The surface this binder covers is a mostly helical face of a toxin from a candidate division KSB1 bacterium. Nonpolar side chains from the helices and a neighboring strand form a patch bordered by arginines and lysines. The starting design, a helical minibinder of 84 residues, lays its second helix across that patch, while its first and third helices reach the margins. The structures and binding effects described here are computed predictions, not experimental findings.

Target sequence: MKKVSITPKARADLRDISRYTDQKWGRQQRFKYLKQLGDRFAFLAETPEMGKKRDEIVGAPFSYHEGRHVIFYRATAEGIEILRVLHDAMDFPRHFK

Starting binder: MTIEEKFDKLEELLDENLEDAGKRIYALLLFIIVFAGDVEDKEDYEEKKEEFLELIEEAMEEDEDFKEAFEDKDLMEKIEEILE

Each variant is made from the template, meaning the best design so far, and is compared with it. Edited residues always belong to the binder.

The first variant is F7→K, in the first helix, where phenylalanine rests against target R11. The edit is computed to be favorable, and K7 enters the template. The lysine sits near R11, one positive charge beside another, so this contact does not explain the gain. A polar side chain may simply suit this edge of the binder better than an aromatic ring.

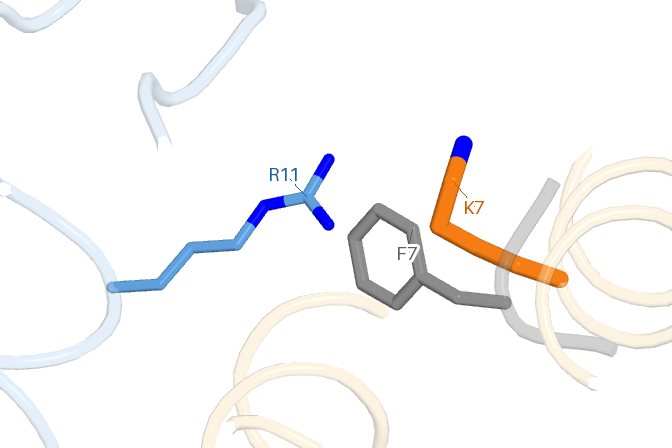
F7→K beside target R11, with the old side chain in gray, the new one in orange and the target in blue. Here and below, any dashes link polar atoms that lie close in one sampled model; the description keeps to bonds found in a majority of the models.

L29→A shortens a leucine in the second helix that contacts target L14. The variant is predicted to bind far worse, and it has no reliable placement on the target. Alanine keeps only a methyl group, which probably leaves a hollow where leucine met the nonpolar patch.

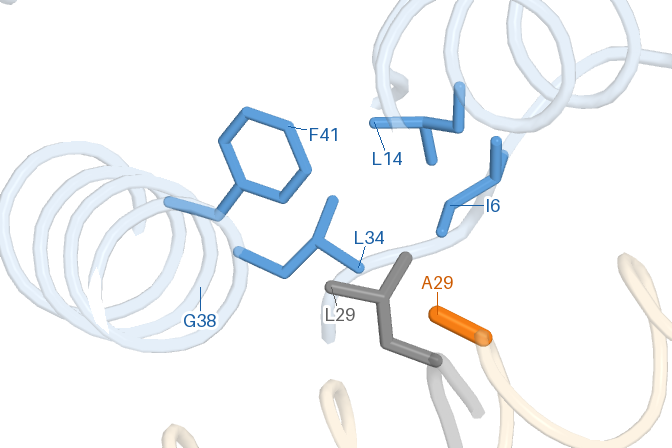
L29→A with target I6, L14, L34, G38 and F41.

L29→F replaces the same leucine, next to target L14, with an aromatic residue. This is computed to be strongly unfavorable. The ring reaches target I6, L14, L34 and F41, but touching more residues need not mean fitting better. A broad, rigid side chain may crowd the site and keep the helix from settling.

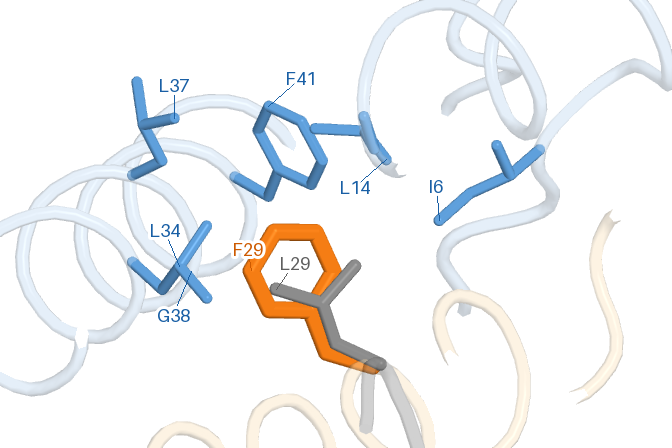
L29→F among target I6, L14, L34, L37 and F41.

In A21→I/R24→E/V34→I, all in the second helix, the original alanine grazes target A42, the arginine lies against target M1, and the valine has no lasting partner on the target. Predicted binding is much worse, and no dependable bound arrangement emerges. Added bulk at position 21 or the charge reversal at 24 could be responsible, but the edits cannot be judged separately.

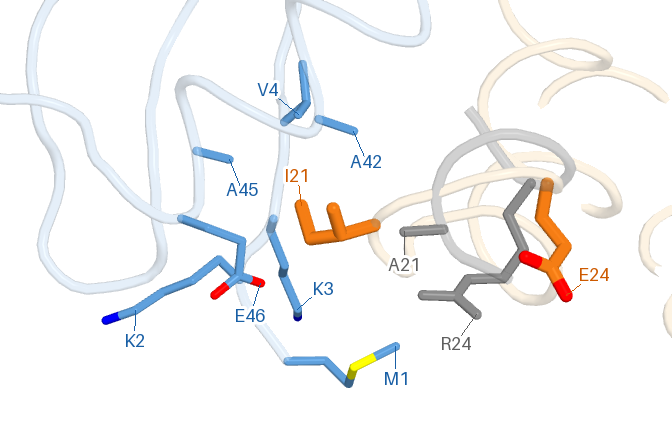
A21→I/R24→E near target M1, K2, A42 and E46.

I32→L/I33→L changes neighboring isoleucines in the second helix. I32 contacts target R11, while I33 meets target L14, R15, S18 and L34. The pair is computed to be unfavorable. L32 still touches R11, and L33 retains only target L14 and R15. Leucine has the same atoms as isoleucine but branches farther from the backbone, so the loss probably reflects shape.

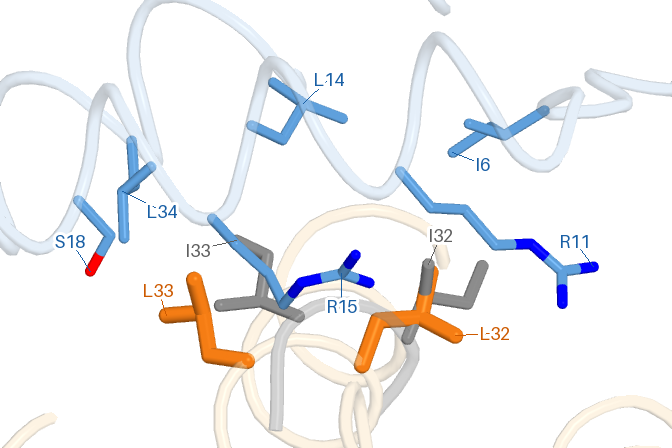
I32→L/I33→L with target R11, L14, R15, S18 and L34.

Next comes I25→Q/A59→Y. I25, in the second helix, lies over target V4, G38 and A42, and A59, in the third, touches target F31. This variant is predicted to bind worse. Glutamine keeps V4 and G38 but loses A42, while tyrosine spans target F31 and K35. A polar amide on a nonpolar surface is a plausible cost, although the bulky tyrosine may contribute.

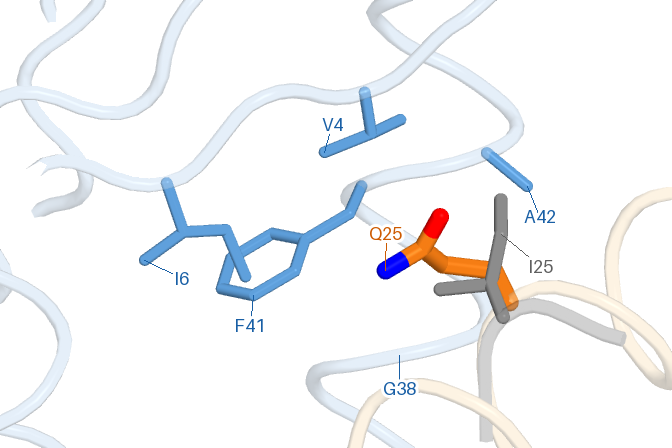
I25→Q facing target V4, G38, F41 and A42.

A21→P/Y26→R/V34→Y alters the alanine that brushes target A42, a tyrosine lying along target F31, L34 and K35, and a valine without a regular target contact. The combination is computed to be highly unfavorable, leaving the binder's position uncertain. Proline could distort the start of the second helix, and arginine gives up an aromatic surface while bringing positive charge toward K35. Neither explanation is tested alone.

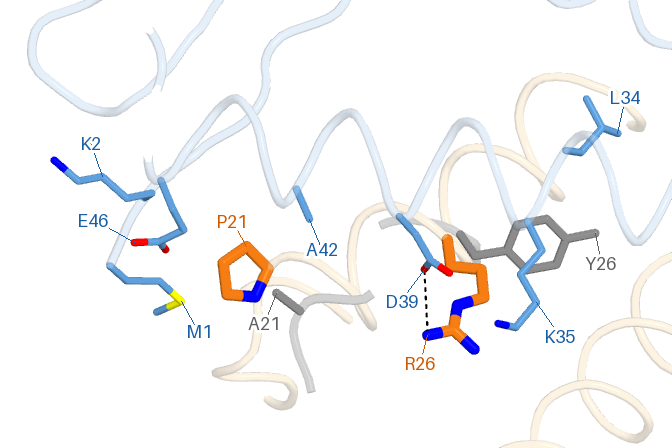
A21→P/Y26→R with target L34, K35, D39 and A42.

I25→L is a single edit to the isoleucine covering target V4, G38 and A42. Binding is predicted to be worse. Leucine holds only A42, and binder L29 also loses its contact with target L14. Since the side chain stays nonpolar, isoleucine's branch near the backbone seems to matter, and a small mismatch here may shift the packing a helical turn away.

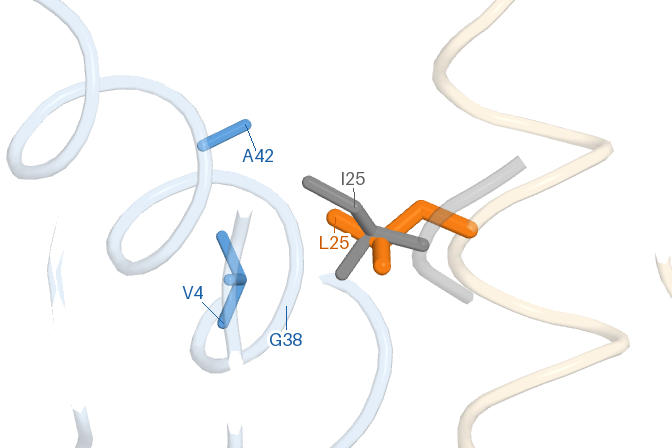
I25→L beside target V4, G38 and A42.

E4→T/K23→L/E62→Q places an edit in each helix. E4 forms a salt bridge with target R11, K23 has no persistent target contact, and E62 lies against target Q28 and F31, with a hydrogen bond to Q28. The variant is predicted to bind far better and becomes the template.

T4 no longer engages the target, L23 skims target K35, and Q62 stays against Q28 and F31 without the hydrogen bond. Elsewhere, binder L29 trades target L14 for F41, and binder I32 gains target I6. The second helix may be seated better, but these contacts do not clearly account for so large a gain, and no single edit can take the credit.

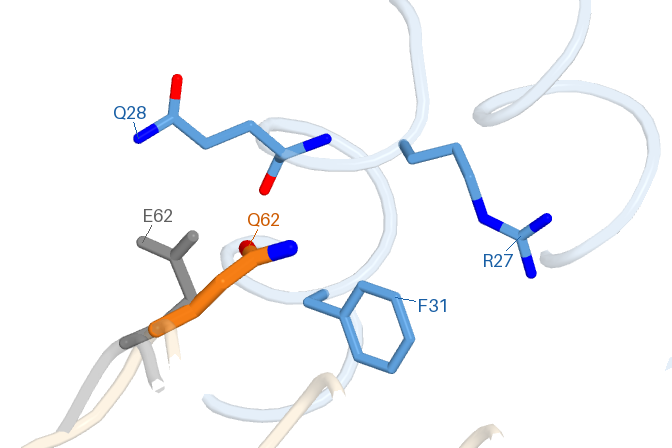
E62→Q with target R27, Q28 and F31.

E58→Y/D63→H involves the third helix and an adjoining loop. E58 contacts target R27 and F31 and forms a salt bridge with R27, while D63 only just reaches target K35. These edits are computed to be very unfavorable. Tyrosine touches target R27, Q28 and F31, histidine rests on K35, and binder D65 gains a salt bridge to K35. However, the charge pair with R27 is gone, and binder I32, A36 and Q62 lose target I6, R11 and Q28, respectively. Those losses probably outweigh the additions.

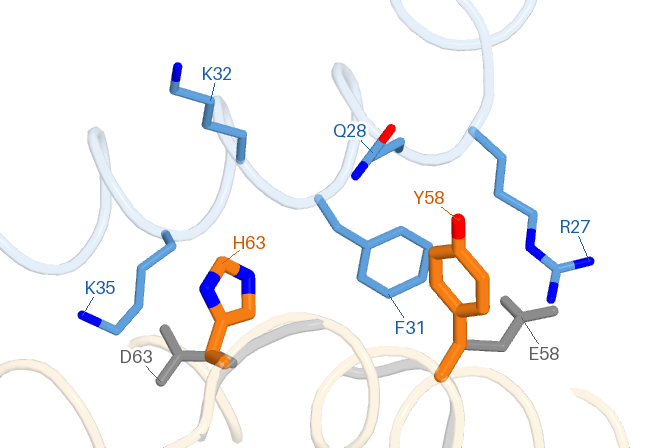
E58→Y/D63→H near target R27, Q28, F31 and K35.

L29→M puts an unbranched chain in place of the leucine that now contacts target F41. The prediction is much worse binding. Methionine touches target L14, L34 and F41. Binder Y26 gains target F31 and binder E58 pairs with target R30, but binder L55 and E58 leave F31, and I32 leaves target I6. The longer, more flexible chain appears to disturb packing well beyond its own site.

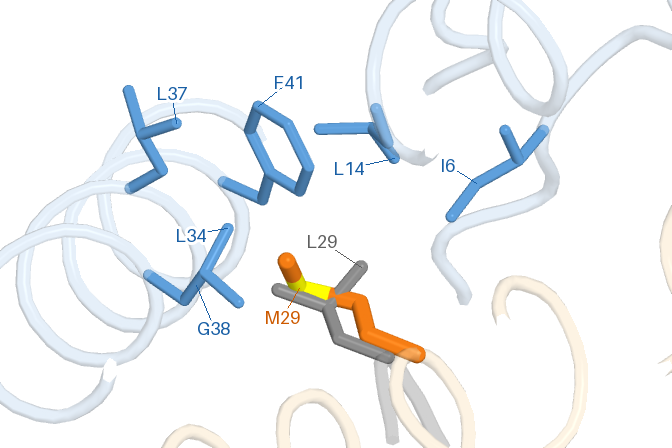
L29→M among target I6, L14, L34 and F41.

K7→F/G22→Y/R24→P changes the lysine near target R11, a glycine lightly touching target G38, D39 and A42, and the arginine on target M1. Together they are computed to be strongly unfavorable, and the complex cannot be placed with confidence. Tyrosine may not fit where glycine allows a close approach, and proline, which lacks a backbone NH, may disrupt the second helix. The variant also undoes the earlier edit at position 7.

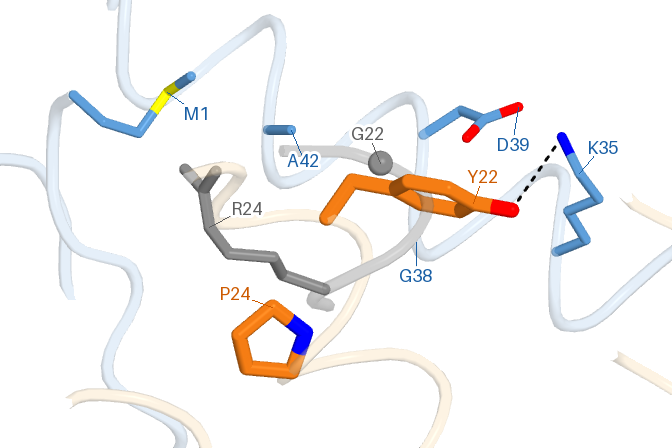
G22→Y/R24→P with target M1, G38, D39 and A42.

I33→L now appears alone, at an isoleucine contacting target R15, S18 and L34. It is predicted to bind worse than the template. Leucine keeps those partners, yet binder I32 loses target I6 and binder A36 loses target R11. This suggests that isoleucine's shape helps position its neighbors, and that position 33 may have contributed to the result of I32→L/I33→L.

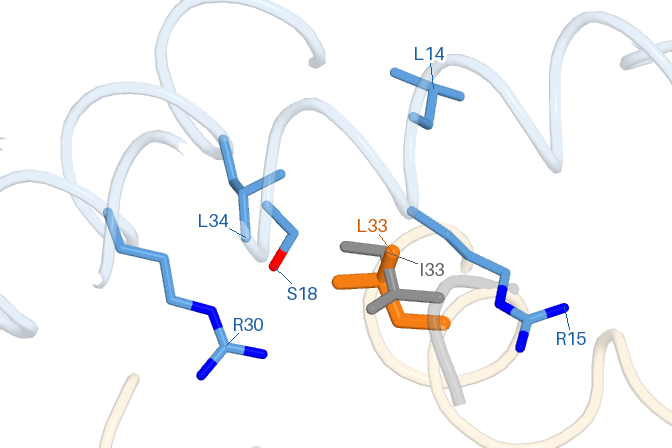
I33→L beside target L14, R15, S18 and L34.

T4→E/L14→F edits two residues of the first helix, neither in sustained contact with the target. The pair is computed to be favorable, and both edits are carried forward. E4 regains its salt bridge with target R11, while F14 still has no regular partner there. Binder K7 and L23 settle against target R11 and K35, respectively, although binder I32 loses target I6. The restored charge pair is a likely contributor, but phenylalanine could also help from within the binder. An edit accepted in a group, as E4→T was, need not be useful itself.

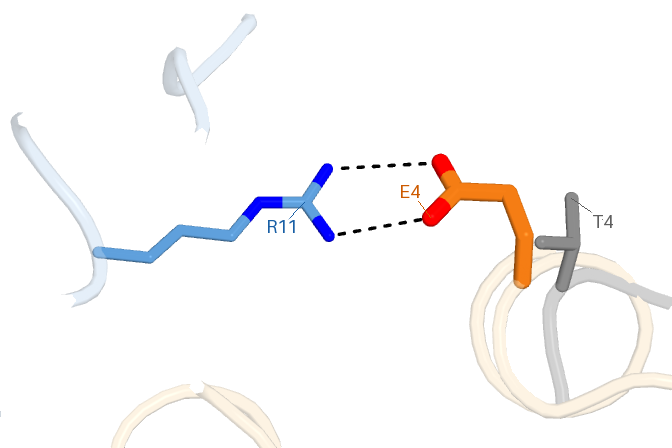
T4→E next to target R11.

I25→D introduces a negative charge where isoleucine meets target V4, G38, F41 and A42. Far worse binding is predicted, with no trustworthy model of the complex. Burying a carboxylate strips away its water, and these nonpolar neighbors probably offer little in return.

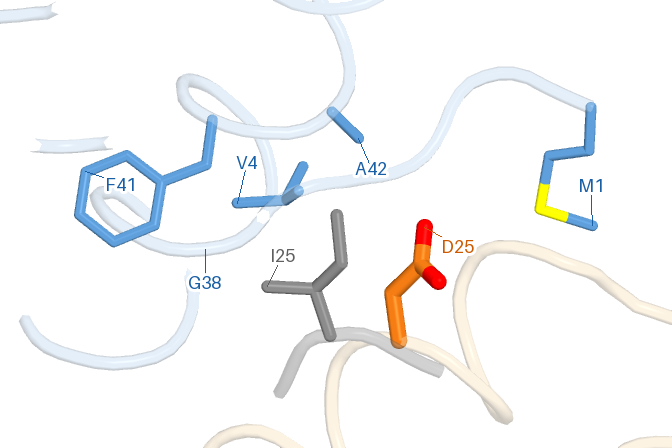
I25→D facing target V4, G38, F41 and A42.

A36→D/A59→T replaces a loop alanine touching target R11 and R15 and the alanine on target F31. The result is computed to be highly unfavorable. Aspartate forms a salt bridge with R15 but loses R11, and threonine stays on F31. Binder Y26 and D63 gain F31 as L55 and E58 lose it, E58 pairs with target R30, and K7 slips off R11. New salt bridges at an exposed edge may be too weak to repay this rearrangement, whichever edit causes it.

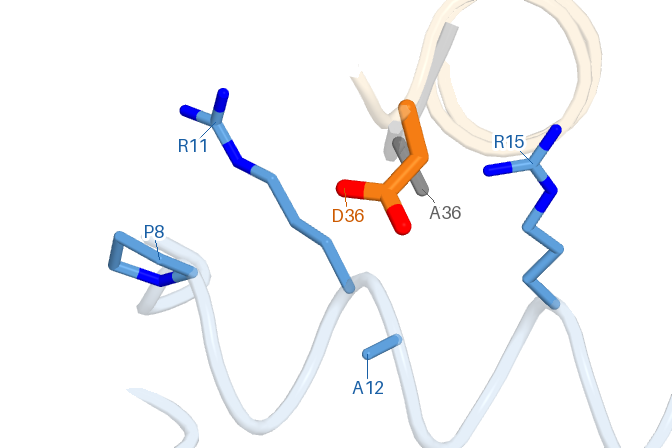
A36→D with target P8, R11, A12 and R15.

Q62→A trims the glutamine lying against target Q28 and F31. Predicted binding is essentially unchanged, and the template keeps Q62. Alanine still touches F31 but no longer reaches Q28, suggesting that the Q28 contact adds little.

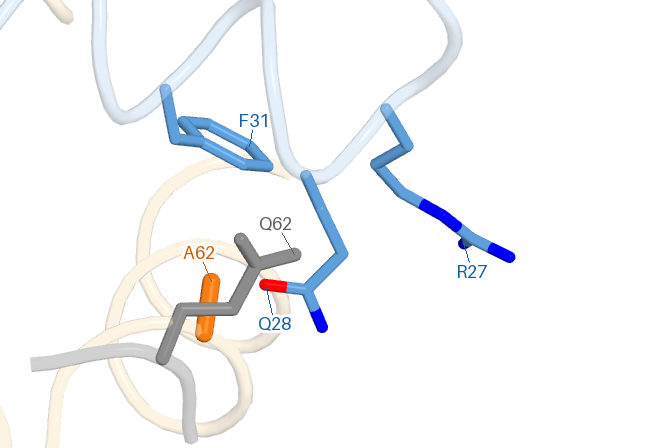
Q62→A near target R27, Q28 and F31.

E4→L/L30→A/A59→F changes the glutamate paired with target R11 and two residues that contact target F31. This variant is predicted to bind much worse. L4 and A30 make no lasting target contacts, while F59 remains on F31. Binder Y26 gains hydrogen bonds to target K35 and D39, and binder D20 is no longer near the like charge of D39, but binder K7 and L23 lose their packing against the target. Losing the salt bridge and the leucine on F31 may explain the result, as may crowding at position 59.

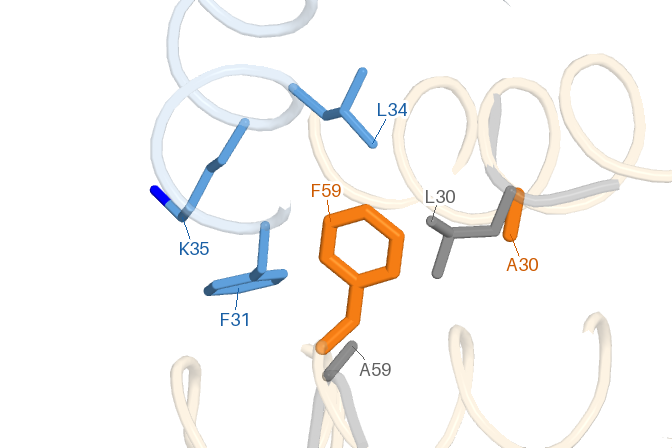
L30→A/A59→F with target F31, L34 and K35.

L29→W puts the largest aromatic side chain in place of the leucine on target F41. It is computed to be strongly unfavorable. Tryptophan spreads over target I6, L14, L34, L37, G38 and F41, and binder Y26 gains target F31. Meanwhile, binder K7, I25 and L55 lose their packing with target R11, G38 and F31, respectively. The ring probably wedges in at the expense of the surrounding fit.

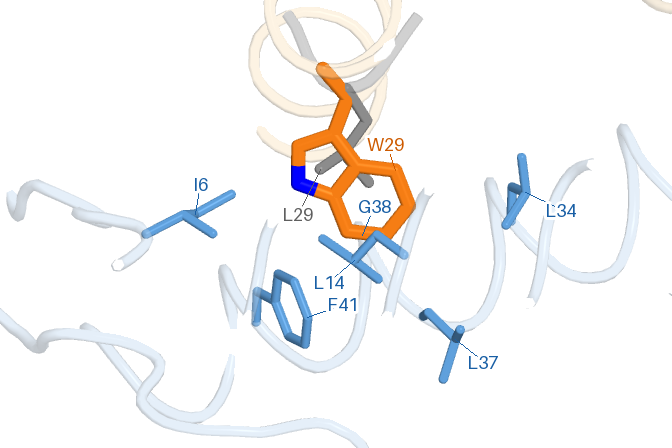
L29→W among target I6, L14, L34, L37, G38 and F41.

The best design overall is the template established by T4→E/L14→F. It differs from the start by F7→K/L14→F/K23→L/E62→Q, with position 4 back at its original glutamate. It is predicted to bind far better than the starting binder, and its interface is modelled with confidence.

Final binder: MTIEEKKDKLEELFDENLEDAGLRIYALLLFIIVFAGDVEDKEDYEEKKEEFLELIEEAMEQDEDFKEAFEDKDLMEKIEEILE

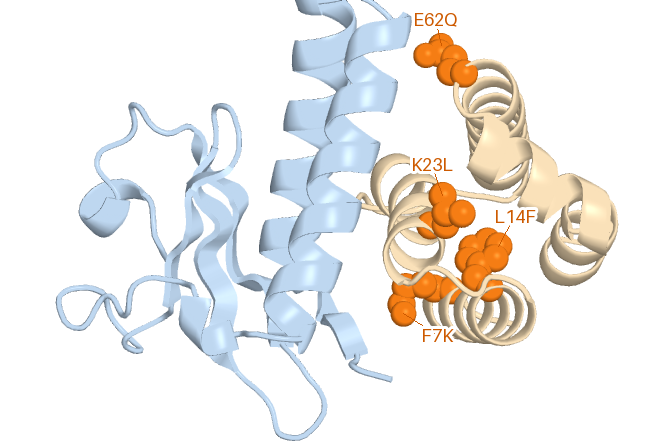
The final complex, with the target in pale blue, the binder in pale orange and side chains that differ from the start as orange spheres.

Against this target, the predictions favor a second helix with closely fitted nonpolar side chains. Binder position 25 prefers isoleucine over target V4, G38, F41 and A42, and position 33 prefers isoleucine against target L14, R15 and S18. Even leucine is computed to be unfavorable at either. Position 29 prefers leucine, next to target F41, with smaller, unbranched and aromatic replacements all predicted to bind far worse.

Around that core, the evidence comes mostly from combined edits and is less certain. The favored design surrounds target F31 with binder L30, L55, E58, A59 and Q62, the last of which tolerates alanine. It lays binder L23 and Y26 against target K35, pairs binder E4 and E58 with target R11 and R27, and carries K7 and F14 in its first helix. The predictions argue against a negative charge at position 25 and, more tentatively, against proline early in the second helix or larger residues at 22, 36 and 59. They favor preserving the fit of the central helix over adding contacts that displace it.